# Reading an antibody interface on replication protein A

A histidine on a β-strand, with an arginine as its next neighbour, marked our site on the target, the replication protein A 14 kDa subunit from stony corals (Scleractinia). Nearby ran a loop mixing acidic and hydrophobic residues.

The target sequence: MEAPRVNASMLTQYSGKTVCLVGNVTEISSNGAELKLMACDHKVVKVTLDVPLDEKLQGAVEVIGRVENNCSLSGHRIIPYSNDFDLDAYSQAVSLAADFPEIFGSTQLNGFGH

The starting antibody Fv: VH: QVQLVQSGAEVKKPGSSVKVSCKASGGSFSSYAIHWVRQAPGQGLEWMGMINPVYDTAYYNQRFKGRVTITADESTSTAYMELSSLRSEDTAVYYCARPRKSKISGGDFEVWGQGTLVTVSS VL: DIVMTQTPLSLSVTPGQPASISCRSSQSMDEEYAKNNFHWYLQKPGQSPQLLIYELSNRLSGVPDRFSGSGSGTDFTLKISRVEAEDVGVYYCMQRYKRSWTFGQGTKLEIK

The two are predicted to dock like this:
């Protein structure tokens, strides 16, 4: 089953569920086990990891993780995007799919970050 | 092509220590975690610990109760595993291994060293 | 402490016949977690272990398509649709859960 793609404002309705969140890495903790994403809707989301990242990260990434009660993500997969990925276009597509679920559904966004 | 080349076989007495080296060649050393896995004769694989040079962290299998120390030397592209207070049951082949390039690696060790036989006998 | 239990521990297969190896974990993982943290290894006689299937079901480059991996929760399976002589060796499942990397005890595959 594929994790639903969300913006940061949607996280409160997905507590305890696994989601896909895209954003820019703005901060990585000194031990590499926490990072902050600037989501497409301009909200900062904390991502926590069981083990440190294997490498330094920057730019746009996709995080697949479980939404915690405090709206942080417990991340278990991170996929870096290319430097020329259009976050604004992605943000508009996510918002449009959320506003018109009968027409767009979730499948139209699945290839966007690949 | 990345290779992991380990130090040669060793014979040790009980109560002593052994330090096995693992040198990376043909690629970047500092971008990857290095794991250590051992295999006693006729037995299965046992994870011992790892070092992550990117964030300067090391984790150990608690079954070794602090007898394992894993270090790395970036200037020589070499990782080391030291096992102290050796016992006869520590007789095994010791492997170093490196995961695939992944942001959160789950233990997908793509590159393995050739193994180092450590024999502990009186 | 996580325990990974493989069955069978040994099997002998006529060339061309299928083989199936089961791995049961004492630590349940949902499917999304397992897709990042469950792997299969093959150790051929006299060799170091080699990664075979990574992230539950992905064959490493060069691994024939007769190998497939699946599973969720506590139960995982490696299947070989048609065993060949080169498949001889010991197969290990492996999972990472938090800071615990745990191998199964191994399954020895031999040719009849």

Every structure and outcome here came from computation, not from an assay. I use H: and L: for the antibody's heavy and light chains, and no prefix for the target. Numbering is sequential along each chain.

At the start, CDR-L1 and CDR-H3 met that histidine, H76, while CDR-H2 and CDR-L3 lay along the loop from D50 to K56. Each variant was built on, and compared with, the best design so far, which I call the reference.

## L:N36R

The predicted effect of L:N36R on binding was strongly negative. In CDR-L1, the asparagine had hydrogen-bonded to the backbone of H76. With arginine, the antibody could not be placed reliably. A long, positive side chain may have been unwelcome so near R77.

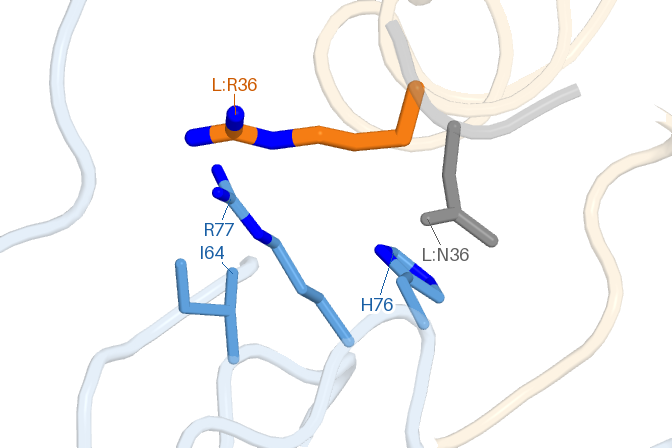
L:N36R beside I64, H76 and R77, with the old side chain gray, the new one orange and target residues blue. The close-ups each come from a single predicted structure, whose polar contacts are dashed; the description keeps to bonds found in a majority of the models.

## H:I104G

Due to H:I104G, the modelled interaction was severely undermined. This CDR-H3 isoleucine had rested against L49, H76, R77 and I78, and the glycine variant had no dependable binding geometry. Losing the side chain probably removed a hydrophobic anchor and loosened the loop.

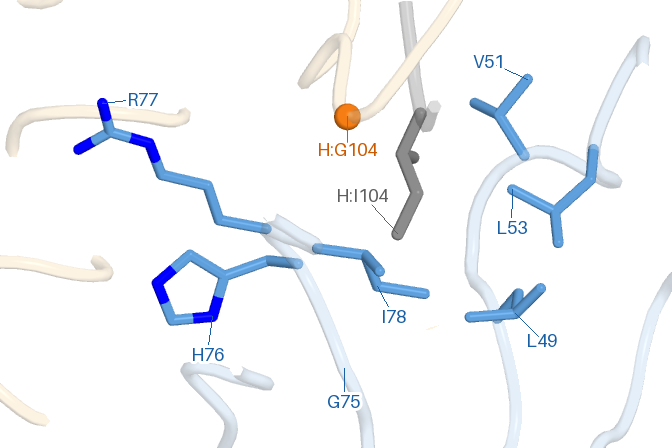
H:I104G among target residues including L49, H76, R77 and I78.

## L:N36L

The prediction was that L:N36L strengthened the interface. Leucine gave up the hydrogen bond to the H76 backbone and lay against both H76 and R77. Elsewhere, H:Y55 reached K56, L:R96 met V51, and L:D30 hydrogen-bonded to T18 as L:E32 left it.

A histidine ring and an arginine stem both offer surface for nonpolar contact, which apparently outweighed the lost bond. This variant became the reference.

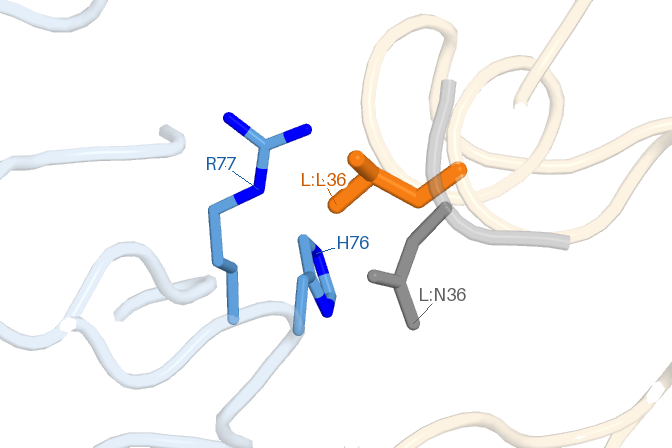
L:N36L beside target H76 and R77.

## L:D30L

The computed outcome of L:D30L was a greatly destabilized complex. This CDR-L1 position exchanged its hydrogen bond to T18 for contact with R66, and H:Y55 lost K56. A hydroxyl and a positive charge likely made better neighbours for aspartate than for leucine.

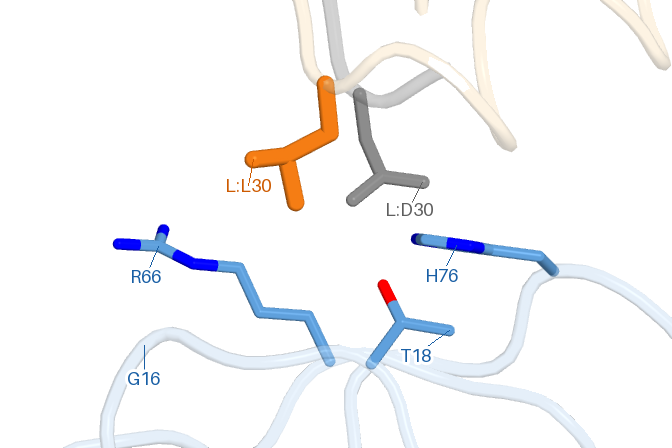
L:D30L with target G16, T18, R66 and H76.

## L:L36D

Carrying L:L36D, the modelled complex appeared far less stable than the reference. Yet aspartate kept leucine's contacts, adding a hydrogen bond to H76 and a salt bridge to R77. New hydrogen bonds also formed elsewhere, to the backbones of N31, L49 and P52.

Against that, L:E55 lost its own salt bridge to R77, and L:R96 left V51. Perhaps aspartate merely displaced an existing partner while paying to shed water, though the contacts alone did not explain so large a drop.

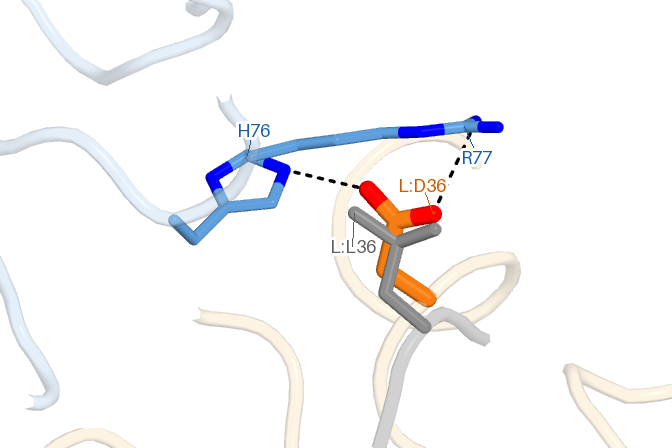
L:L36D next to target H76 and R77.

## H:S31D and H:Y55R

The variant with H:S31D and H:Y55R was expected to bind much more weakly than the reference. H:S31, in CDR-H1, had only grazed D54, whereas H:Y55, in CDR-H2, had spread across I28, N31, G32, L53 and K56. No trustworthy arrangement emerged for the variant. Losing the ring or putting an acid near D54 could each have hurt, but the substitutions were not tested separately.

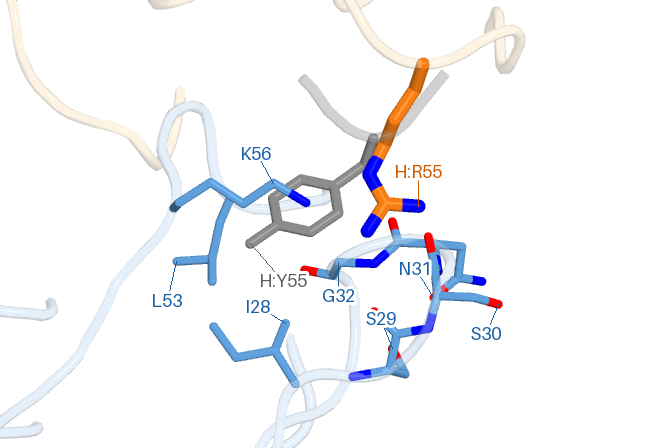
H:Y55R, overlaid on the reference pose, near I28, N31, G32, L53 and K56.

## H:Y55P and L:D30S

Together, H:Y55P and L:D30S had a strongly negative effect on predicted binding. They replaced the broadly contacting tyrosine and the aspartate bonded to T18, and the antibody's placement became uncertain. Proline restricts the backbone and serine lacks aspartate's charge, so either might have contributed.

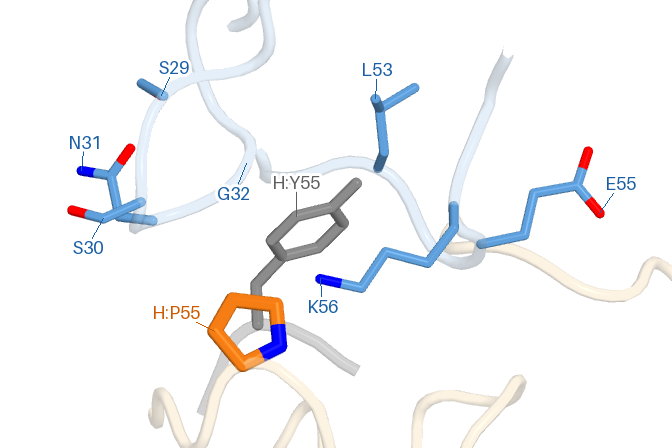
H:Y55P, overlaid on the reference pose, near N31, G32, L53, E55 and K56.

## L:D30G

With L:D30G, the computed interaction was undermined. The hydrogen bond to T18 disappeared, and glycine made no lasting contact in its place. The penalty was smaller than leucine's, perhaps because glycine removed a polar partner without also pushing hydrophobic bulk into polar surroundings.

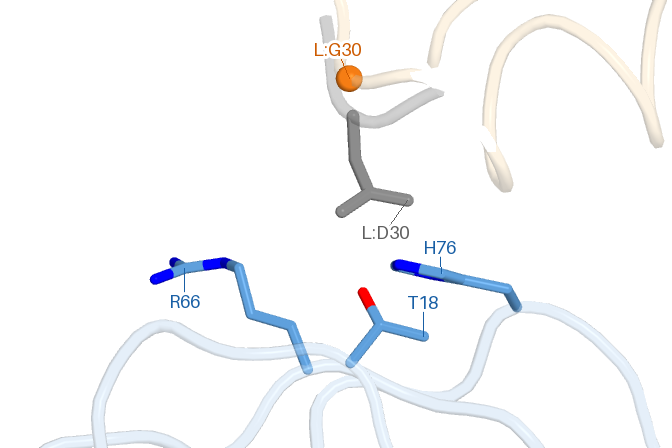
L:D30G with target T18, R66 and H76.

## L:Y33W

According to the prediction, L:Y33W greatly weakened the interface. This CDR-L1 tyrosine had hydrogen-bonded to D50 while leaning on H76. With tryptophan, no convincing bound structure emerged. Being aromatic was apparently not enough, since tryptophan is bulkier and lacks the hydroxyl.

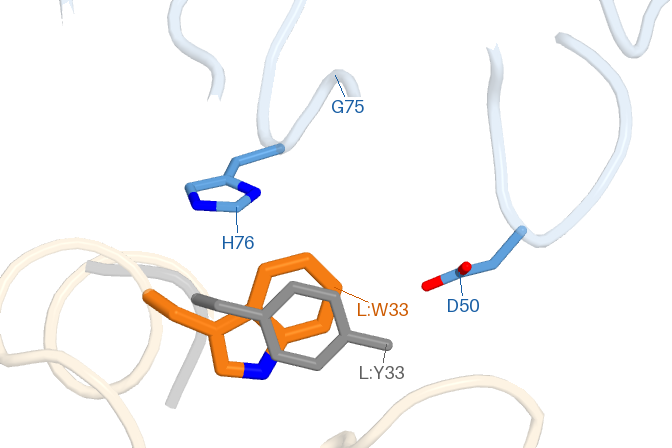
L:Y33W beside target D50, G75 and H76.

## H:V54K

The predicted outcome of H:V54K was a sharply destabilized complex. The CDR-H2 valine had sat against E55 and K56, whereas the lysine variant could not be positioned with confidence. Lysine might have paired with E55, but its length and the like charge on K56 plausibly counted for more.

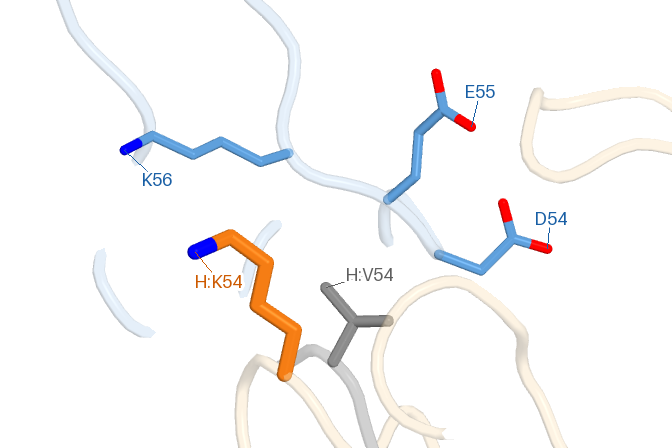
H:V54K alongside target D54, E55 and K56.

## H:K101S

Carrying H:K101S, the computed complex appeared less stable than the reference. This CDR-H3 lysine had only brushed E55, and serine found no steady partner. H:S105 gained a backbone hydrogen bond to D54 and L:D30 met H76, but H:Y55 lost K56. The positive charge may have helped near this acidic loop even without close contact.

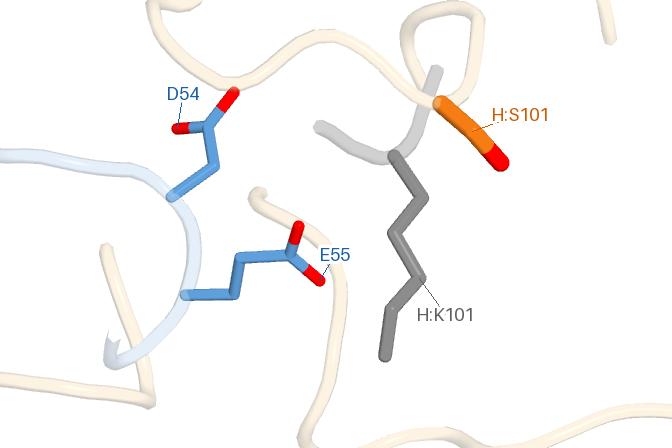
H:K101S near target D54 and E55.

## L:R99K

The L:R99K variant was expected to bind about as tightly as the reference. In CDR-L3, arginine's hydrogen bond to the D50 backbone gave way to lysine's glancing contact with D50 and V51, while L:D30 gained a salt bridge to R66. That bridge, or the retained charge, may have offset the loss. The reference kept arginine.

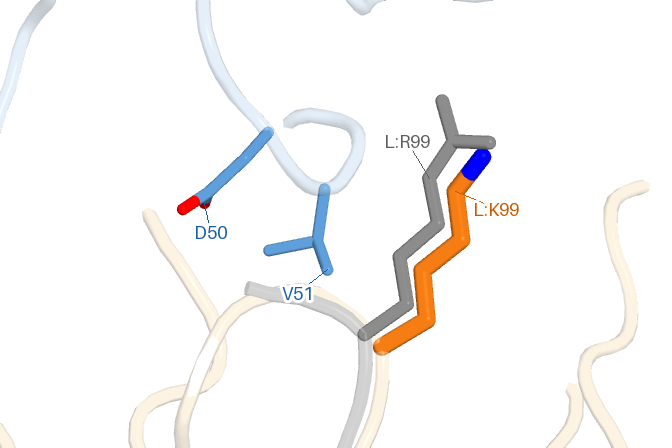
L:R99K beside target D50 and V51.

## L:K98E

The effect of L:K98E on modelled binding was negative. Both lysine and glutamate merely skimmed D50 and V51 from CDR-L3, although H:Y55 again lost K56. Local contacts explained little, but reversing the charge near D50 probably turned attraction into repulsion.

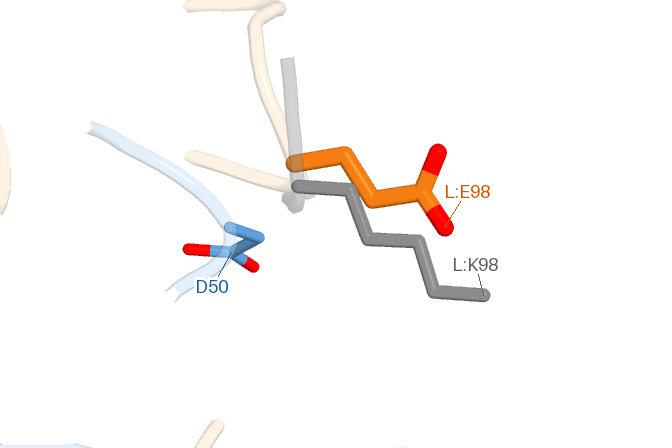
L:K98E near target D50.

## L:E32I

Due to L:E32I, the predicted interaction was reinforced. The CDR-L1 glutamate had made only faint contact with M1 and I64, whereas isoleucine settled against A3 and T18. Their methyl groups likely suited a branched hydrocarbon better than a carboxylate. This substitution joined L:N36L in the reference.

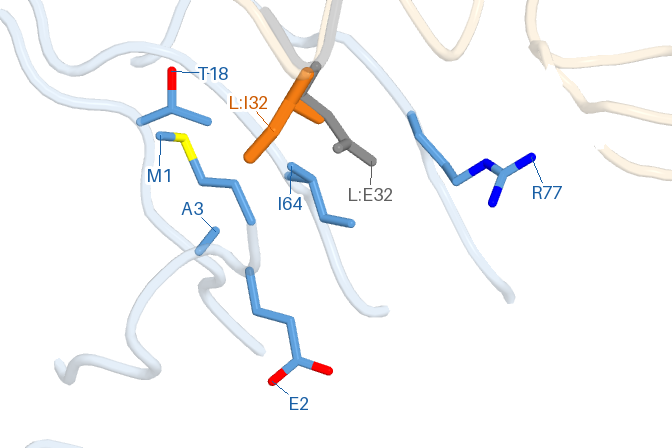
L:E32I among target residues including M1, A3, T18 and I64.

## H:N52S and L:W101F

The calculation said that H:N52S and L:W101F together strengthened the interface. In CDR-H2, serine preserved asparagine's hydrogen bond to the L53 backbone and added contact with P52. In CDR-L3, phenylalanine stayed against V51, as tryptophan had. H:M50 now reached V51 and P52, and H:S31 hydrogen-bonded to E55, while H:V54 lost touch with D54.

Smaller side chains may have let the target loop sit closer, but neither substitution could be credited alone. Both were carried forward.

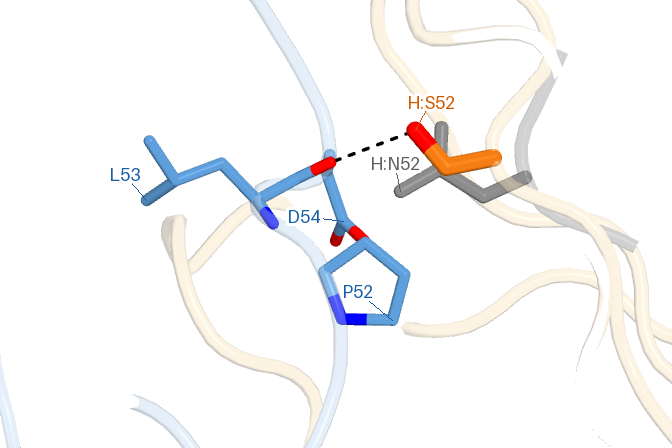
H:N52S with target P52, L53 and D54.

## The design with L:N36L, L:E32I, H:N52S and L:W101F

That variant was the best overall, with a confidently modelled interface and predicted binding far better than the start's.

Its sequence: VH: QVQLVQSGAEVKKPGSSVKVSCKASGGSFSSYAIHWVRQAPGQGLEWMGMISPVYDTAYYNQRFKGRVTITADESTSTAYMELSSLRSEDTAVYYCARPRKSKISGGDFEVWGQGTLVTVSS VL: DIVMTQTPLSLSVTPGQPASISCRSSQSMDEIYAKLNFHWYLQKPGQSPQLLIYELSNRLSGVPDRFSGSGSGTDFTLKISRVEAEDVGVYYCMQRYKRSFTFGQGTKLEIK

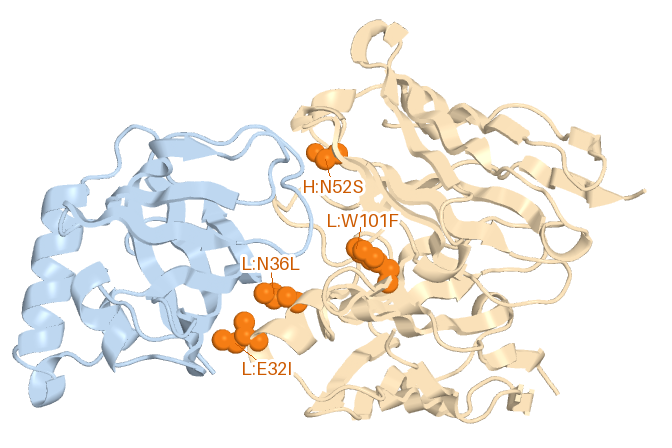
The whole final complex, with the target pale blue, the antibody pale orange and side chains that differ from the start as orange spheres.

So what did this target want? Along its strands and near its N-terminus, the predictions favored branched hydrophobic side chains: H:I104 against L49, R77 and I78, L:L36 against H76 and R77, and L:I32 against A3 and T18. Beside these, they favored specific polar partners, L:Y33 for D50 and L:D30 for T18.

Along the acidic loop, they favored positive charge at H:K101 and L:K98, and accepted lysine in place of L:R99. Compact H:V54 and the pairing of H:S52 with L:F101 also suited this loop. H:Y55 made broad contact but was replaced only alongside other substitutions, and H:K103, which held the D54 backbone and bridged to E55, was never varied.

The predictions argued against either charge in place of L:L36, glycine at H:I104 or L:D30, leucine at L:D30, a larger ring at L:Y33, and like charges brought near D50 or K56.